# Editing a minibinder against a DUF2513 domain-containing protein

The site on this DUF2513 domain-containing protein from Arcobacteraceae posed a mixed chemical problem. Aliphatic side chains lay among charged helical residues and beside a strand offering backbone hydrogen bonds, so the 82-residue minibinder had to cover nonpolar surface while satisfying polar groups. All structures and binding effects described here were computed, not measured, and may be mistaken.

Target sequence: MQIDTNYLKEILHIFIDSDTNFITTDRFKTMISEDIEKFLFHWDLLLDKHLIVNTKGEKPKIATYGLNGDCSLILGASVRLHDNGHEFYNMLKDDTAINKIQTNVKNLSMDFLLEASKQYINYKIGNLFNS

Starting binder sequence: DEEELSEESREIKELLELLFELYLRNRRGRGGPPYTVRINISIQRRPRTAATVRRLKRRRRRQLRRAGASEAEIEAFVARIQ

A model of the two together, with the target as the first chain:
Amino acid sequence: MQIDTNYLKEILHIFIDSDTNFITTDRFKTMISEDIEKFLFHWDLLLDKHLIVNTKGEKPKIATYGLNGDCSLILGASVRLHDNGHEFYNMLKDDTAINKIQTNVKNLSMDFLLEASKQYINYKIGNLFNS
Amino acid sequence: DEEELSEESREIKELLELLFELYLRNRRGRGGPPYTVRINISIQRRPRTAATVRRLKRRRRRQLRRAGASEAEIEAFVARIQ
């Protein structure tokens, strides 16, 4: 399954749009119901990079996989966006930056996207001070 | 084969929609802080035989009843399993 940067942005937007620091995972019910495999693929990418954490600041465990594609899903778990998740979201919502990345990179990875998000901030700061 | 895959995907979507509806319904009725519920689903495609369909229907009845679905809701959902 290929990384969908717009889908990652949509997941993070639900955190950003919330009035509360913590949200419950039922807030993702539409994305989960429409395509649970696509959701879990992208959700796990975010968890693997520590962009989403639980109430103890640890990796939330909302899905476990059994044999032959069985899945145990936890509804109502409390999660929040980590600080680096905000930086990542700011790049993902910049369509110009994302379009350049997608046209110049064939095999997108989370490591590449996260590194690009750090350089994105430096680029924006550089343009501000040098223009 | 694509028809079987599409039917399984539709059934999983409908199951999740109903389970989320039941979860939210129960949360509103309880009041108080959010709580967690564990649900189990199969997301892999499997061949459909009369025996496997009967086992799936029994499993879905048990799952939905435990989640607080009415008998009418259970039978309406299970009737759509082919």
């Amino acid at each position: 399954m290929q990384i969908d940067t717009n889908y990652l942005k949509e997941i993070l937007h639900i955190f950003i749009d919330s009035d509360t620091n913590f949200i419950t995972t039922d807030r993702f019910k539409t994305m989960i119901s429409e395509d649970i495999e696509k959701f879990l693929f992208h959700w796990d990418l975010l968890l693997d990079k520590h962009l989403i954490v639980n109430t103890k600041g640890e990796k939330p465990k909302i899905a476990t996989y059994g044999l032959n594609g069985d899945c145990s899903l936890i509804l109502g778990a409390s999660v929040r966006l980590h600080d680096n998740g905000h930086e990542f979201y700011n790049m993902l919502k910049d369509d110009t930056a994302i379009n350049k990345i997608q046209t110049n990179v064939k095999n997108l990875s989370m490591d590449f996207l996260l590194e690009a998000s750090k350089q994105y901030i430096n680029y924006k700061i550089g343009n501000l001070f040098n223009s | 084969d694509e028809e079987e895959l599409s039917e399984e995907s539709r059934e999983i979507k409908e199951l999740l929609e109903l389970l989320f509806e039941l979860y939210l319904r129960n949360r509103r009725g309880r009041g108080g802080p959010p709580y967690t519920v564990r649900i189990n689903i199969s997301i892999q495609r499997r061949p459909r035989t009369a025996a496997t369909v009967r086992r799936l229907k029994r499993r879905r009845r048990r799952q939905l009843r435990r989640a607080g679905a009415s008998e009418a809701e259970i039978e309406a959902f299970v009737a759509r399993i082919q």

Each candidate was compared with the parent sequence, meaning the best design up to that point.

## 1. Candidate S42N

S42N altered a binder loop serine that only grazed target Asp70. Predicted affinity was preserved. Asn42 hydrogen-bonded to the target's Asp70 and Asn68 backbone and lay against Gly69, but these polar contacts, perhaps offset by the cost of shedding water, brought no clear gain. The edit was not kept.

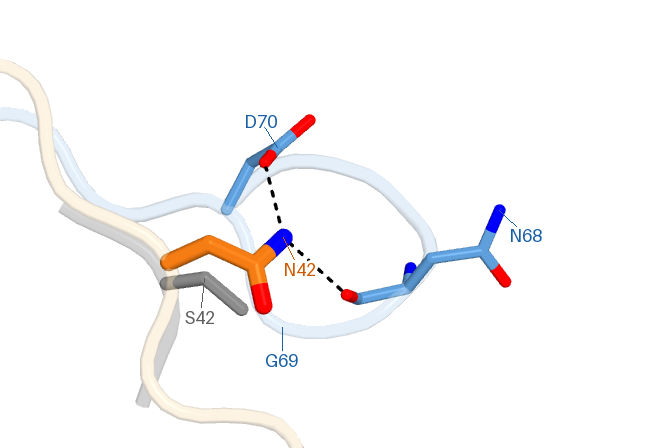
S42N beside target Asn68, Gly69 and Asp70, with the old side chain gray, the new one orange and target residues blue. Throughout, dashed lines are the polar contacts of just the one model drawn; the discussion ignores those that don't recur across predictions.

## 2. Candidate L16Q, I39M, N40F

In the binder's first helix, Leu16 rested on target Ile32, Ser33 and Ile36. In its strand, Ile39 paired with the backbone of target Leu73 and contacted Leu73 and Leu75, while Asn40 hydrogen-bonded to target Ser72. Together, L16Q, I39M and N40F sharply worsened predicted binding. No reliable complex emerged. A polar glutamine against two isoleucines was a plausible liability, but no single edit could be blamed.

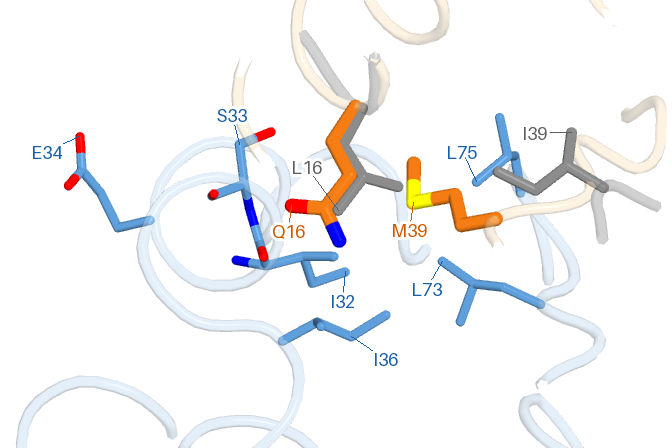
L16Q and I39M laid onto the parent's pose, near target Ile32, Ile36, Leu73 and Leu75.

## 3. Candidate L16I

L16I replaced the binder leucine facing target Ile32, Ser33 and Ile36 with its isomer. This candidate was expected to bind less avidly than the parent sequence. Ile16 kept those partners, but binder Glu17 shifted from target Glu34 toward Ser33, and binder Leu24 lost target Lys29. Branching nearer the backbone may have changed how the helix sat.

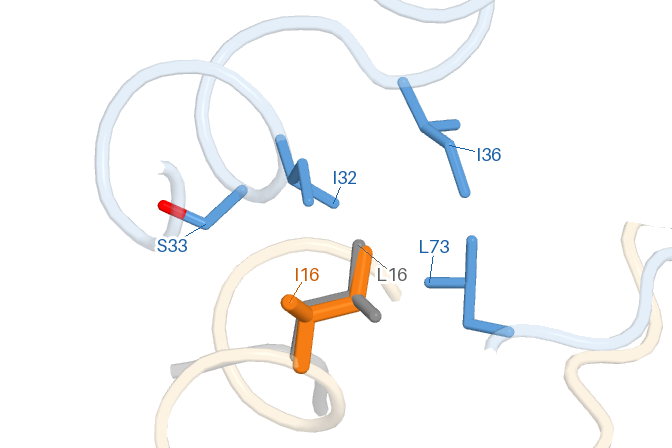
L16I with target Ile32, Ser33, Ile36 and Leu73.

## 4. Candidate S42A

S42A removed the hydroxyl from the binder serine near target Asp70. The candidate was predicted to be a much worse binder than the parent sequence, and its placement became uncertain. Since asparagine had been tolerated, the loop may have needed a hydrogen-bonding side chain, although serine's faint contact did not explain so large a loss.

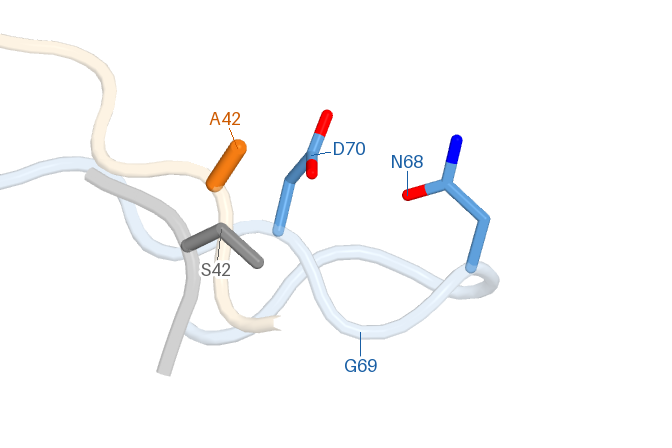
S42A beside target Asn68, Gly69 and Asp70.

## 5. Candidate R27Y, I39W, I43N

Binder Arg27, in the first helix, formed a salt bridge with target Asp26 and a hydrogen bond with Thr24. Binder Ile39 lay on target Leu73 and Leu75, and the loop residue Ile43 brushed target Ile36, Glu37 and Gly69. With R27Y, I39W and I43N, computed binding strength seemed far lower than for the parent sequence. No dependable binding mode was found. The lost charge pair or the bulky tryptophan could have contributed.

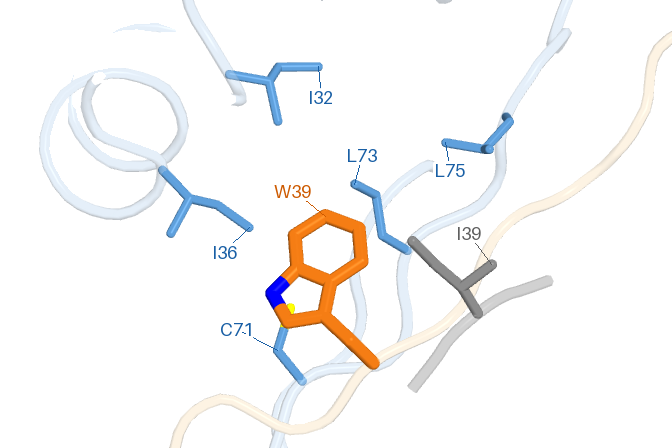
I39W laid onto the parent's pose, among target Ile32, Ile36, Cys71, Leu73 and Leu75.

## 6. Candidate I39V

I39V shortened the binder strand residue that met target Leu73 and Leu75 by one carbon. Predicted affinity climbed. Val39 retained both contacts and the backbone hydrogen bond to Leu73, so the contacts alone did not explain the gain. A smaller side chain, still branched and nonpolar, may have let the strands fit more comfortably. This candidate became the parent sequence.

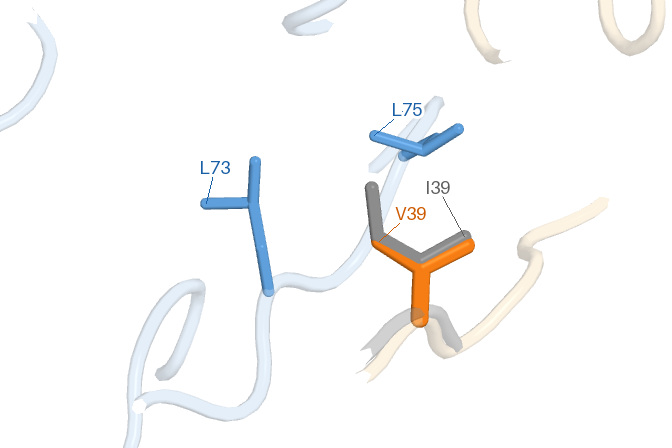
I39V against target Leu73 and Leu75.

## 7. Candidate F20Y, L24R, R27E

Along the binder's first helix, Phe20 covered target Asp26, Lys29, Ile32 and Leu75, Leu24 leaned on Asp26 and Lys29, and Arg27 engaged Asp26 and Thr24. Combining F20Y, L24R and R27E greatly worsened modelled binding, leaving no trustworthy arrangement of the two chains. Glu27 would have faced target Asp26 and Arg24 target Lys29, so repulsion was a possible cause, though the edits were not separated.

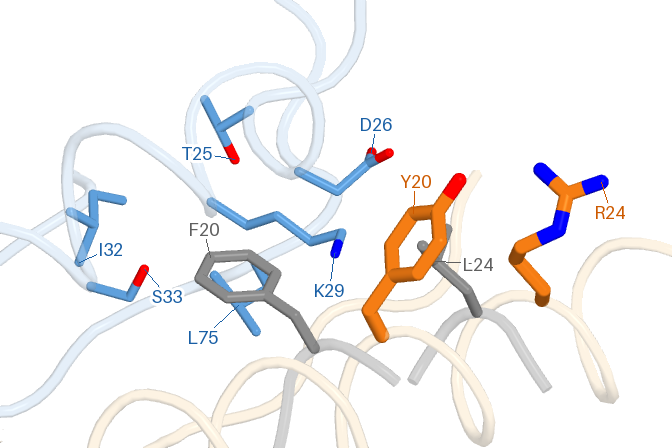
F20Y and L24R near target Asp26, Lys29, Ile32 and Leu75.

## 8. Candidate Y35G, T36S, A67L

In the loop preceding the binder strand, Tyr35 skimmed target Leu75 and Gly76, and Thr36 rested on target Ile74. Ala67, in the binder's second helix, had no persistent target contact. The candidate bearing Y35G, T36S and A67L was expected to bind more avidly than the parent sequence.

Gly35 and Ser36 touched the target only lightly, and Leu67 made no lasting contact. Binder Ile41 gained packing against target Cys71, while binder Asn40 lost its hydrogen bond to Ser72. A less bulky loop may have let the strand settle, but no edit could be credited alone. All three entered the parent sequence.

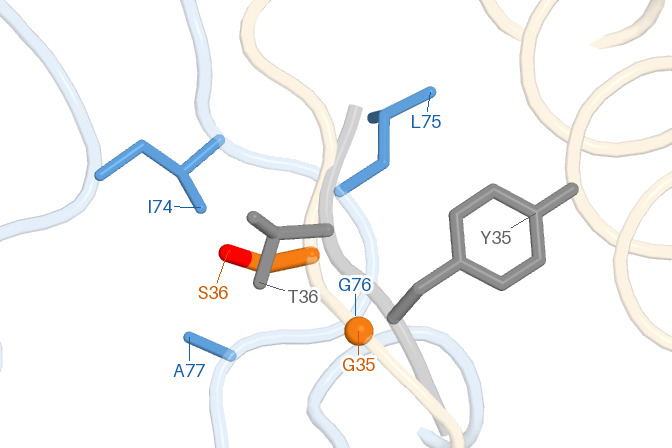
T36S and Y35G beside target Ile74, Leu75, Gly76 and Ala77.

## 9. Candidate S36N

S36N enlarged the binder loop serine that hovered over target Ile74 through Ala77. The candidate was predicted to be a worse binder than the parent sequence. Asn36 pressed on Ile74, while binder Ile41 lost contact with target Leu73. Extra bulk at one end of the strand may have disturbed the other.

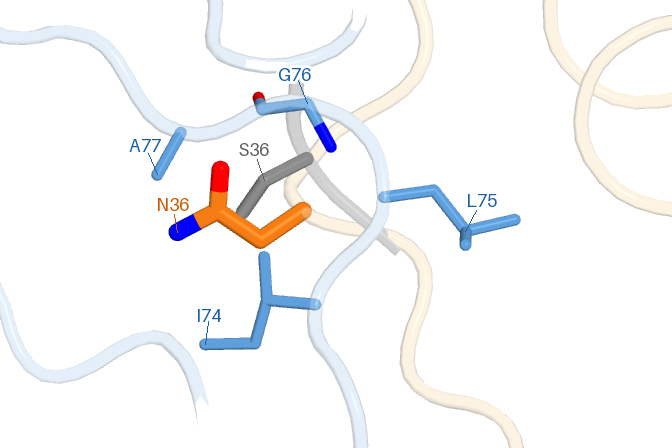
S36N beside target Ile74, Leu75, Gly76 and Ala77.

## 10. Candidate G32R, V39I, F77Y

Binder Gly32, in a loop, and Phe77, in the third helix, had no stable target contacts, whereas Val39 lay on target Leu73 and Leu75. With G32R, V39I and F77Y, predicted binding strength seemed lower than for the parent sequence. Arg32 and Tyr77 also lacked stable contacts. Ile39 kept its backbone bond but lost the side-chain packing, and binder Arg38 lost a hydrogen bond to target Ser72. This pointed toward V39I without isolating it.

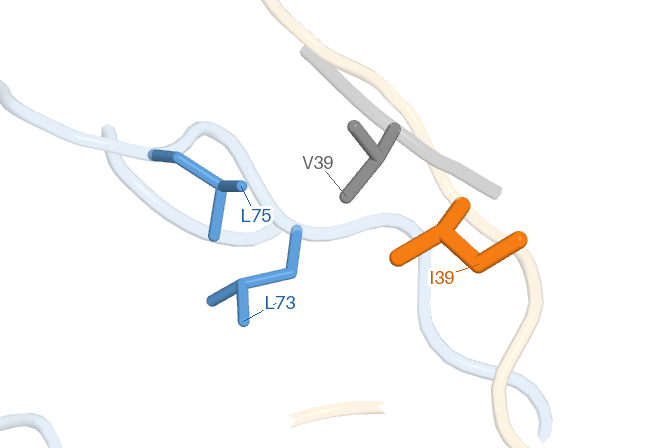
V39I against target Leu73 and Leu75.

## 11. Candidate I41N

I41N replaced the binder loop residue just beyond the strand, which paired with the backbone of target Cys71 and nestled against Cys71, Ser72 and Leu73. Predicted affinity fell steeply, and the binder could no longer be placed with confidence. A polar amide was probably a poor substitute for this nonpolar anchor.

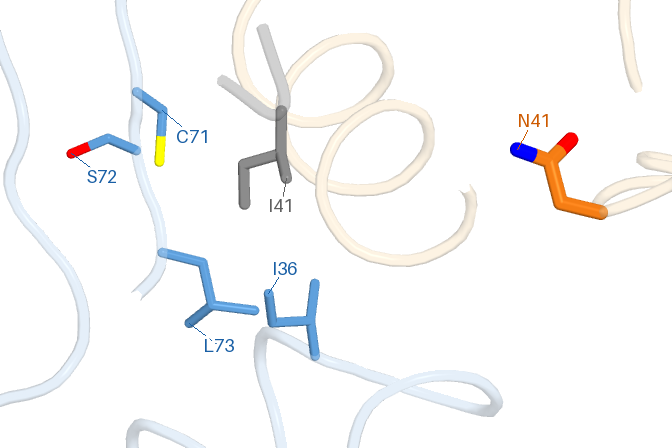
I41N laid onto the parent's pose, near target Ile36, Cys71, Ser72 and Leu73.

## 12. Candidate L16F

L16F introduced an aromatic ring where binder Leu16 met target Ile32, Ser33 and Ile36. Modelled binding worsened markedly. Phe16 kept those contacts and reached target Leu73, and binder Asn40 regained its hydrogen bond to Ser72, so the added contacts gave no account of the loss. Since isoleucine had also fared worse, this position seemed to demand leucine's shape as well as its hydrophobicity.

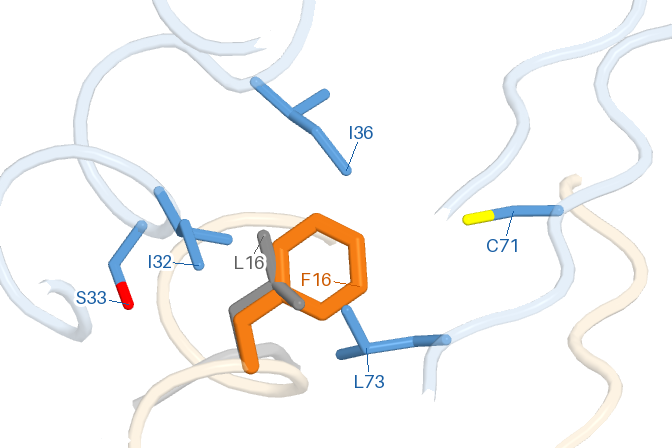
L16F among target Ile32, Ser33, Ile36, Cys71 and Leu73.

## 13. Candidate I12Y

I12Y changed a residue in the binder's first helix that made glancing contact with target Ile36. The candidate was expected to bind about as well as the parent sequence. Tyr12 sat more fully on Ile36, and binder Ser42 gained a backbone hydrogen bond with target Cys71. This peripheral position apparently had room for a ring but little need of one, and the edit was not kept.

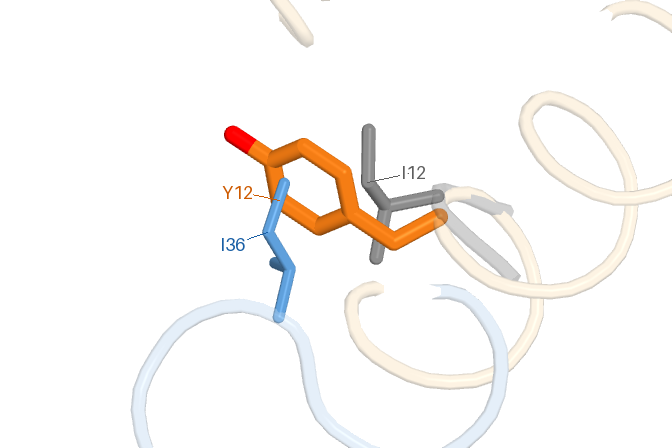
I12Y beside target Ile36.

## 14. Candidate R38N

R38N shortened a binder strand residue that hydrogen-bonded to target Thr64 and Ser72 and lay across Ser72 and Ile74. The candidate was predicted to be a worse binder than the parent sequence. Asn38 lost both hydrogen bonds and merely brushed the target strand, and binder Ile41 lost target Leu73. Asparagine probably lacked the reach to replace arginine's aliphatic stem and polar tip.

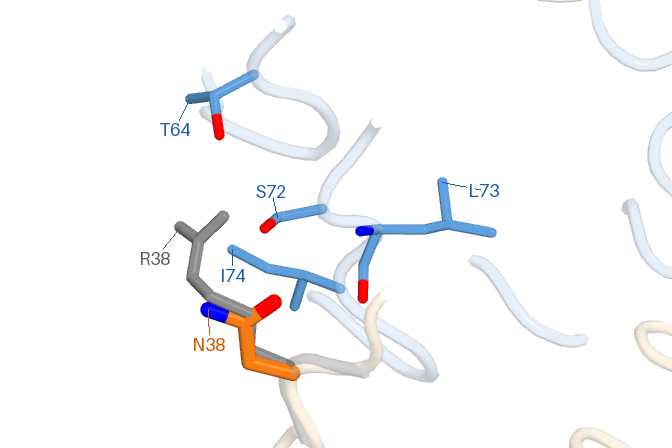
R38N with target Thr64, Ser72, Leu73 and Ile74.

## 15. Candidate V39I

V39I alone restored the starting residue where binder Val39 contacted target Leu73 and Leu75. Computed binding strength seemed lower than for the parent sequence. Ile39 kept the backbone bond but packed only against Leu75. Binder Arg38 lost its Ser72 hydrogen bond and Ile74 contact, and binder Ile41 lost Leu73. One extra carbon was apparently enough to unsettle neighbors along the strand.

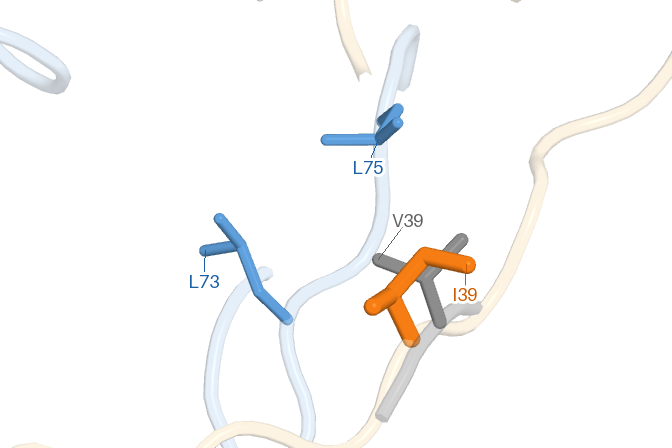
V39I with target Leu73 and Leu75.

## 16. Candidate V39T

V39T exchanged a methyl for a hydroxyl on the binder valine facing target Leu73 and Leu75. Predicted affinity slipped. Thr39 retained the backbone bond and the Leu75 contact but no longer packed against Leu73, and binder Arg38 lost packing against target Ser72. Threonine matched valine's size, so its polarity was the likely drawback.

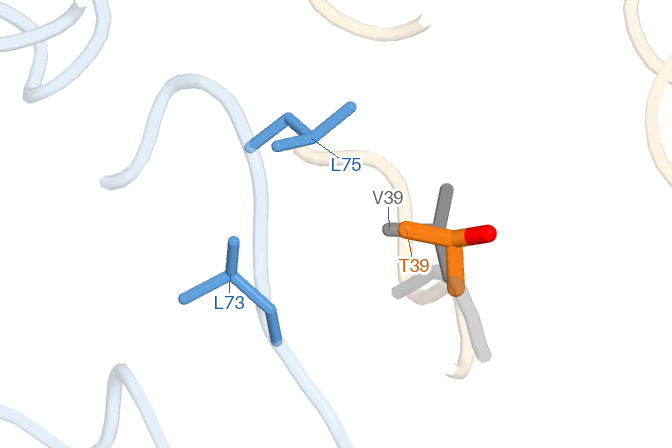
V39T against target Leu73 and Leu75.

## The final design and the target's preferences

The best design was candidate 8, which carried Y35G, T36S, I39V and A67L. It was predicted to bind far better than the starting sequence, with a confidently modelled interface.

Final binder sequence: DEEELSEESREIKELLELLFELYLRNRRGRGGPPGSVRVNISIQRRPRTAATVRRLKRRRRRQLRRLGASEAEIEAFVARIQ

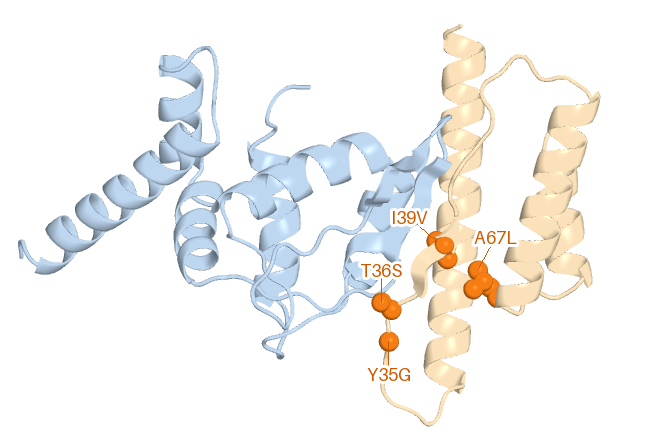
The final complex, with the target pale blue, the binder pale orange and side chains that differ from the start as orange spheres.

The predictions favored a binder that gripped this target with both a strand and a helix. Binder Val37, Val39 and Ile41 paired with the backbone of target Leu75, Leu73 and Cys71, respectively. Position 39 did best with small, nonpolar valine, and position 41 favored isoleucine over a polar amide. Long arginine suited position 38, reaching target Thr64 and Ser72, and position 42 accepted hydrogen-bonding serine or asparagine near target Asp70. Serine was preferred to asparagine at position 36.

On the binder helix, the predictions favored leucine at position 16 against target Ile32 and Ile36. Phe20, Tyr23 and Leu24 extended the packing, and Lys13 and Arg27 formed salt bridges with target Glu34 and Asp26, although none of these five was tested alone. The changes to avoid were isoleucine or phenylalanine at 16, a shortened side chain at 38, added bulk or polarity at 39, polarity at 41 and alanine at 42. Additional contacts did not by themselves improve predicted binding, which seemed to depend more on side chains that fitted without displacing their neighbors.